User: A phenylalanine in one of the target's loops touches both helices of this minibinder. The target is a DUF2505 domain-containing protein from Schaalia cardiffensis.

Target: MKFSETLSYPMSLDDLEAMSLDPEFLRSRFQRFTTGLEVVVEGRSIRASGPLNTDLLPGATKAFIAQDARLKFTETWSGEGEARTASSRLTATGAPLKVSISSTFSGGALATRVATGDLVISVPFFGSKLEQEGIARAGRILKEEQHLAAEYLEKRA

Starting binder: MSKKSDYAKDILVFLVIILIAIVISNVVKKAKDPKDRKKLSEKVFEEFWKFLEKKLKKIDKEEKQ

Predicted starting complex, target first:
């Protein structure tokens, strides 16, 4: 199911790419989704994985989840100068769930991002229902990166 | 600035959606009868969604105080 967002960042496109490839920024993005994030940066790509955070679940429901359920995230930047792209993917081990985000970036002193996402939940009976409930949240979680970016800058000031 | 509680709520909902997808996938793999697959999947969705709604209402109530 498709979703889209436009983001305005309080930084240049160079600073935005550097921040997006900083493991500390990625940990701040995922801190509520995982209990620990392992991050690898290679050139203009970042990859991460961590155990799914089950602390929010009722104890009775934990018995239905695989003990090693993990989130996996990748993002790769391409292009140069004032016009760049990124491709991002989020998956969860043992779930037929995928978030794919294609982003185009532009700007001089202040970067703009146009993101088009696709949330796919391929489970019987409830796939479309879960996608409907998920895309609005995925869009707002993505949009919140504007504020996370501002917080990132404040720490460096 | 967006409210920190709105962001926390959206993360909680999305996390519960991920967990529902995992549990339904596991239940479908284990169940041999198509009727049992649907019944168990409905139970998983209802129980997790009921929990989620309670959590969201509690957060909303605390925010308005």

What surrounds that residue?

Advisor: Target F126 borders a hydrophobic site flanked by R32, R137 and R140. The binder's first helix lies along the site, while its second meets the loops around target F126 and L57. All structures are computed, and every effect comes from comparing predicted interfaces, not from measurement.

User: With the starting binder as parent, what about K to R at position 4, R to K at 37, K to P at 38 and S to D at 41?

Advisor: This mutant ranks far worse. R4 gains a salt bridge to target E151, but positions 37 and 38 lose target F125, and 41 loses target F126. Proline may also distort the second helix.

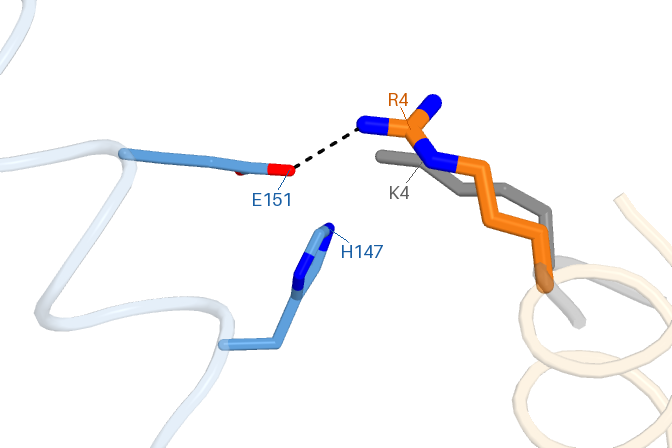
K to R at position 4 near target H147 and E151, with the old side chain gray, the new one orange and target residues blue. Here and below, any dashes link polar atoms that lie close in one sampled model; the discussion ignores those that don't recur across predictions.

User: And M to G at position 1, V to D at 13, K to Q at 38 and F to S at 48?

Advisor: The set is predicted to be deleterious. D13 adds a salt bridge to target R137, Q38 keeps target F125, and position 1 stays uninvolved. Small S48 only grazes target L57 and T61, which phenylalanine covered, and that may be the cost.

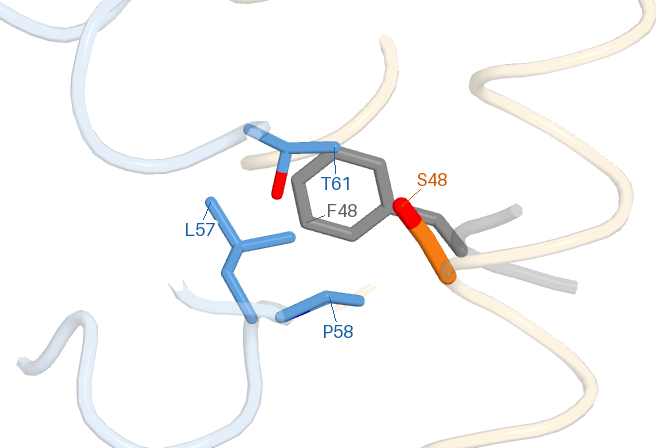
F to S at position 48, with target L57, P58 and T61.

User: What about F to D at position 48 with F to Y at 51?

Advisor: The pair is predicted to be neutral. D48 keeps target L57 and T61 and hydrogen-bonds to the threonine, while Y51 adds target L57 to L56 and P58. A ring at 48 therefore seems dispensable in this combination.

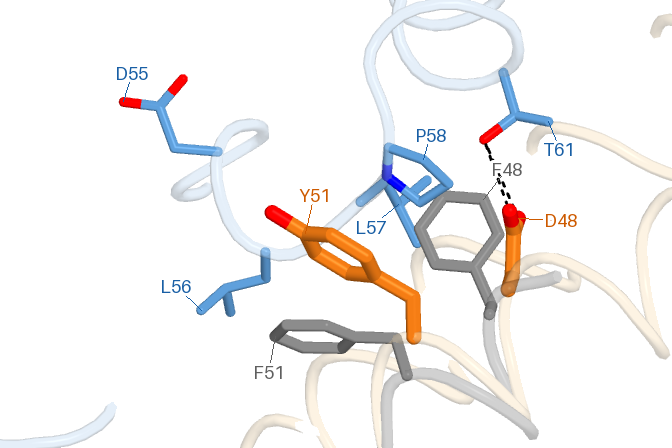
F to D at position 48 and F to Y at 51, with target L56, L57, P58 and T61.

User: Suppose it is K to L at position 4, D to E at 10, I to E at 11 and V to I at 23?

Advisor: That ranks worse, despite new salt bridges from E10 to target R137 and E11 to target R32. L4 brushes that same R32, and I23 keeps valine's partners. Binder Y7 and position 10 both lose target I141, and E11's charge may sit poorly against target F33 and I141.

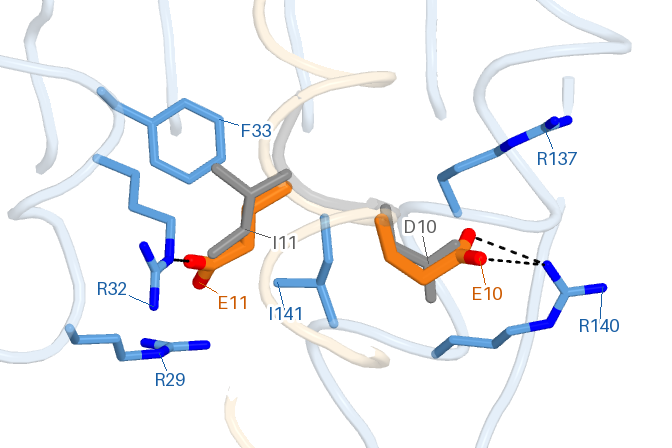
D to E at position 10 and I to E at 11, with target R32, F33, R137, R140 and I141.

User: How about A to I at position 8 and V to T at 13?

Advisor: These are predicted to be beneficial, and the mutant becomes the parent. I8 rests against target R32, which alanine hardly reached. T13 keeps valine's contact with target R137 and adds a hydroxyl. Both plausibly suit arginine, with its greasy stem and polar tip, though their effects cannot be separated.

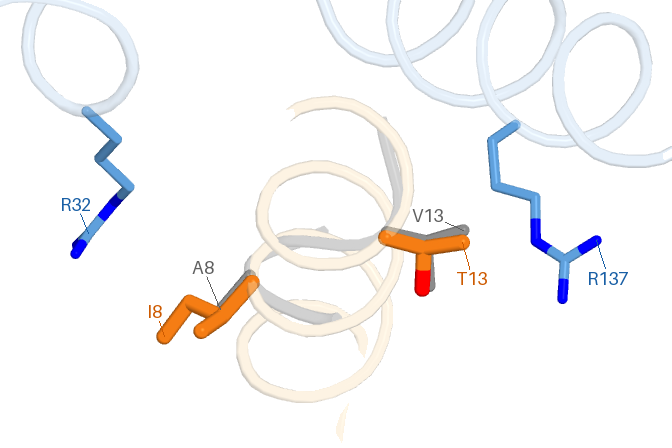
A to I at position 8 and V to T at 13, with target R32 and R137.

User: What of L to F at position 19 and F to P at 48?

Advisor: The mutant ranks worse. F19 adds target T61 and F64 to leucine's L57 and I65, but P48 loses target T61. Proline lacks the backbone hydrogen a helix needs, which may explain why binder F51, a turn away, also loses target L56.

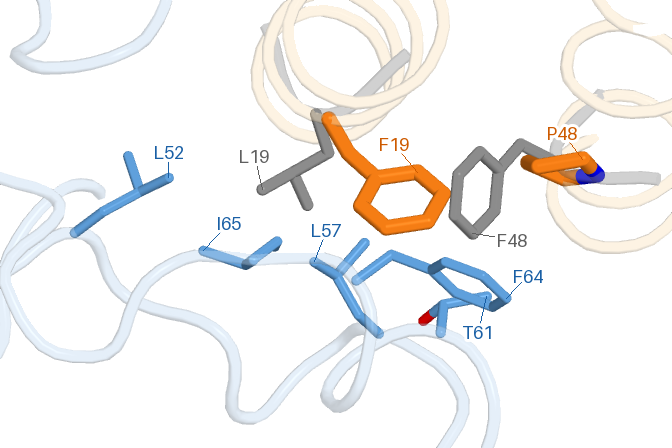
L to F at position 19 and F to P at 48, with target L57, T61, F64 and I65.

User: And I to V at position 18, I to W at 22, S to L at 41 and F to V at 51?

Advisor: The prediction is strongly deleterious. V18 keeps target L52, L41 spreads along the target's F126 loop, and W22 hydrogen-bonds to the backbone of target T93. However, V51 loses target L56 and L57, and binder N26 loses its bond to target F64's backbone. Tryptophan may be crowding its neighbors.

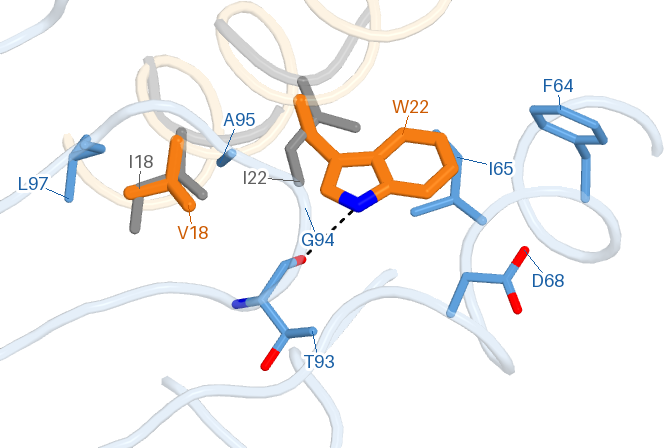
I to W at position 22 and I to V at 18, with target F64, I65, T93, A95 and L97.

User: What happens with I to N at position 11 and F to I at 45?

Advisor: The rank is about the same. N11 retains target R32, F33 and I141, so an uncharged polar group seems tolerated there. The smaller I45 keeps target F126 but gives up K129 and L130.

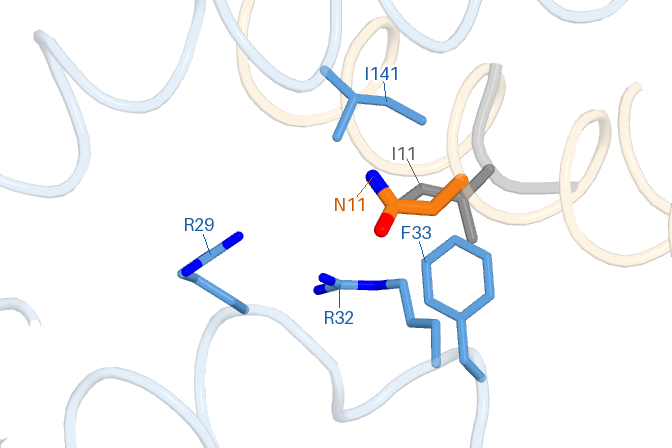
I to N at position 11, with target R29, R32, F33 and I141.

User: And F to V at position 14 with L to W at 19?

Advisor: This is predicted to be neutral. V14 keeps target F33 and gains I141, but loses L119 and G134. W19 extends to target L52 and T54 and hydrogen-bonds to the backbone of target N53. Gain and loss may cancel.

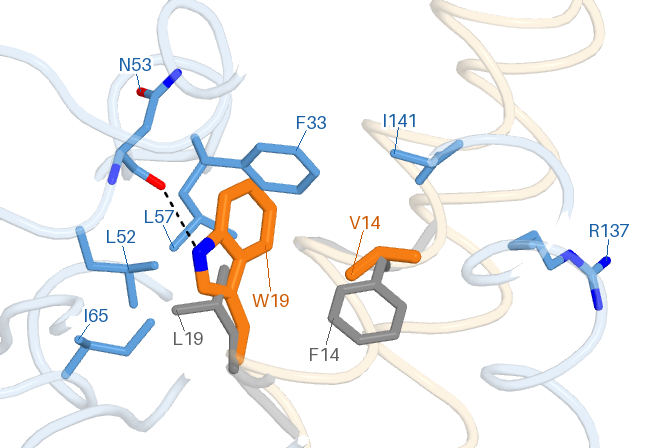
F to V at position 14 and L to W at 19, with target F33, L52, N53, L57 and I141.

User: What about I to Q at position 11, A to T at 21, R to A at 37 and K to Y at 38?

Advisor: This mutant ranks better and is the new parent. Q11 keeps isoleucine's contacts, while its amide hydrogen-bonds to target R32 and the backbone of target R29. T21 fills space against target A95, P96, L97 and I121, where alanine made only glancing contact. A37 keeps target F125, and Y38's ring meets both F125 and F126. Any of these could contribute.

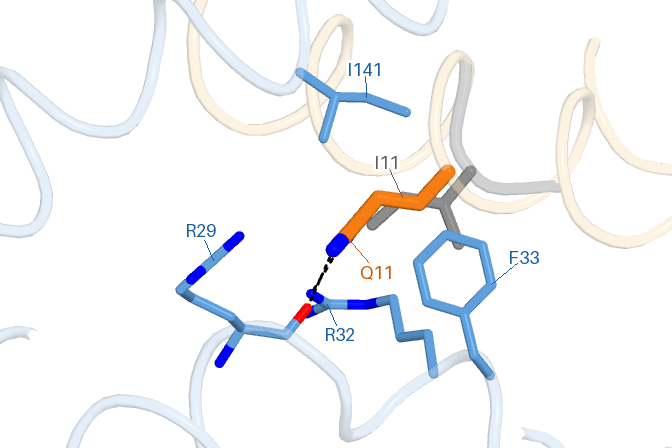
I to Q at position 11, with target R29, R32, F33 and I141.

User: How do F to L at position 14, N to S at 26, P to K at 34 and E to K at 42 fare?

Advisor: The predicted effect is neutral. L14 trades target V99 and L119 for R137 and I141. S26 loses the hydrogen bond to target F64, K34 settles against target F125, and K42 keeps target F126 despite reversing charge.

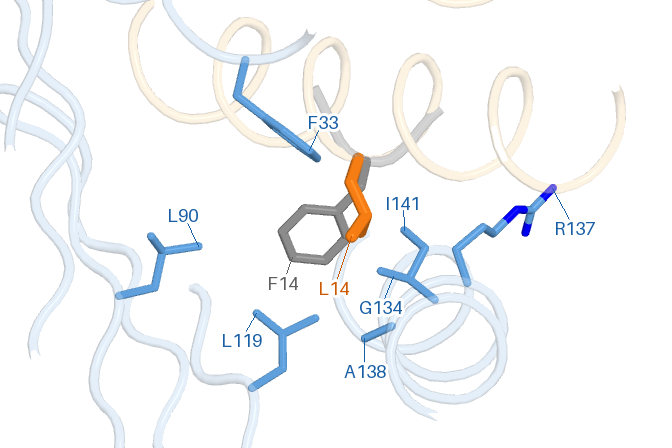
F to L at position 14, with target F33, L119, R137 and I141.

User: And F to L at position 14 with I to V at 17, T to Y at 21 and I to F at 22?

Advisor: It ranks far worse. L14 again loses target V99 and L119, as in the preceding neutral mutant. V17 loses target E133, Y21 loses target A95 and P96, and F22 leaves target I65 for the area around A92. Adjacent rings may be too bulky here.

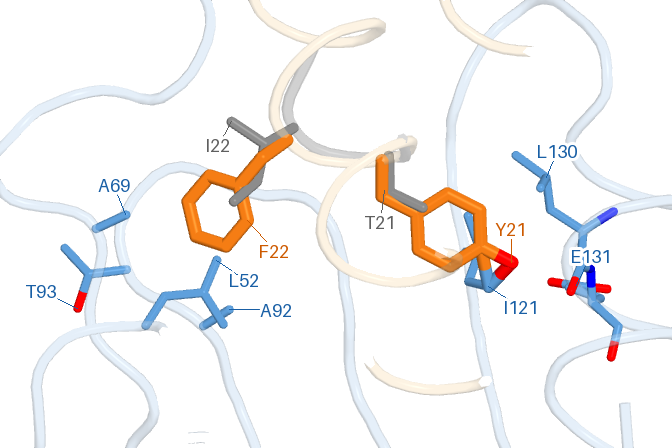
T to Y at position 21 and I to F at 22, with target L52, A69, A92, T93 and I121.

User: What about K to Q at position 3, Q to W at 11, V to F at 23 and F to I at 48?

Advisor: Together they are predicted to be deleterious. Q3 gains a hydrogen bond to target H147, and F23 adds target T61. W11 reaches target F30 but forfeits glutamine's hydrogen bonds, while I48 loses target L57 and T61. Either loss could be responsible.

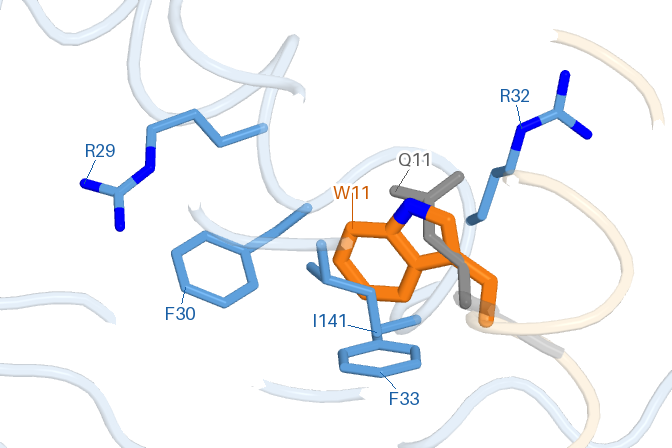
Q to W at position 11, with target R29, F30, R32 and F33.

User: And I to N at position 24 with K to R at 55?

Advisor: The pair ranks worse. R55 touches target L56 just as lysine did. N24 is the likelier cause, since its polar amide only skims target V123 and P124, whereas isoleucine nestled against V123 and F126.

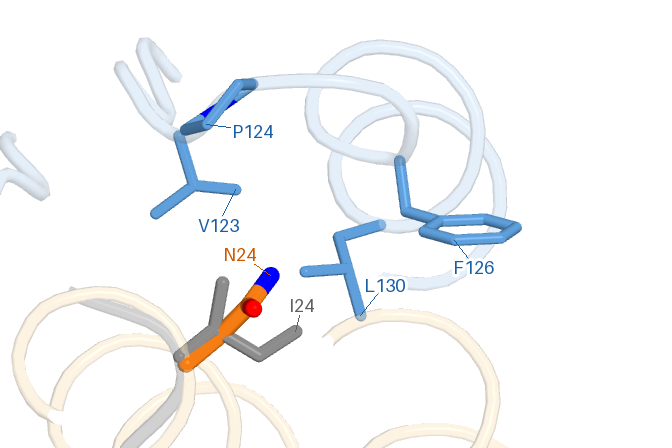
I to N at position 24, with target V123, P124 and F126.

User: How about V to I at position 23 and N to K at 26?

Advisor: The rank is essentially unchanged, as are the contacts. I23 still meets target F64 and I65, and K26 takes over the hydrogen bond to F64's backbone.

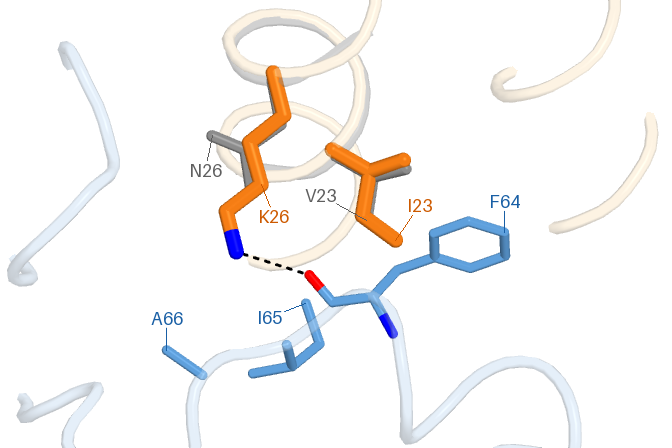
V to I at position 23 and N to K at 26, with target F64, I65 and A66.

User: And I to N at position 17 with E to V at 42?

Advisor: These are predicted to be deleterious. V42 keeps target F126, but N17 has only faint contact with target L130 and E133, which isoleucine lay against. Binder I24 also loses target F126. An amide probably suits this hydrophobic stretch poorly.

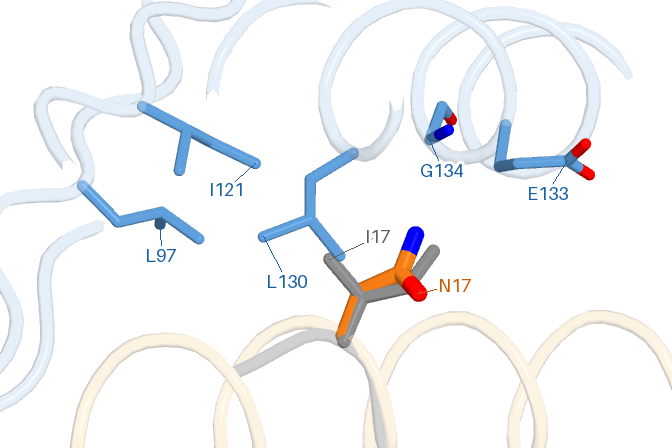
I to N at position 17, with target L130, E133 and G134.

User: Which design is best overall?

Advisor: The current parent, carrying I8, Q11, T13, T21, A37 and Y38. It ranks better than the start and has a confidently predicted interface, though real binding is unknown.

Final binder: MSKKSDYIKDQLTFLVIILITIVISNVVKKAKDPKDAYKLSEKVFEEFWKFLEKKLKKIDKEEKQ

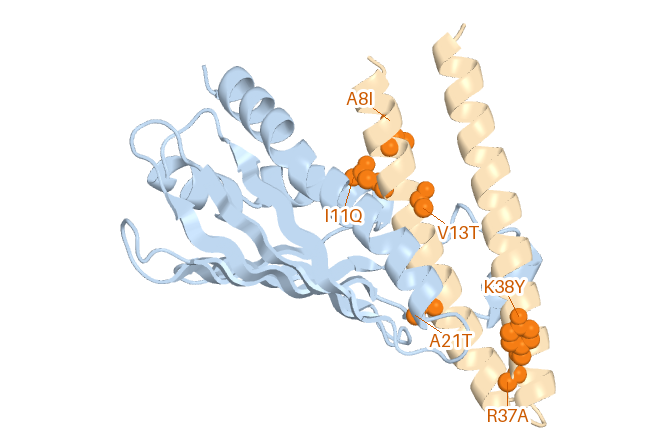
The whole final complex, with the target pale blue, the binder pale orange and side chains that differ from the start as orange spheres.

User: What does this target want from a binder?

Advisor: The predictions favor a largely hydrophobic first helix, with I17 against target L130, I24 against target V123 and F126, and moderately sized T21 and I22 beside target A95. Binder positions 14 and 19 also carry hydrophobic contacts but tolerate size changes in some combinations. Near the target's arginines, the preferred set is I8, hydrogen-bonding Q11 and T13, alongside the original D10. The second helix does best covering target F125 and F126, as Y38 does, and staying in contact with the target's L56 to T61 stretch through positions 48 and 51.

The predictions argue against prolines at 38 or 48, rings at 22 and asparagine at 17 or 24, and extra salt bridges rescue no mutant. Because mutations always come in groups, each of these preferences is an inference.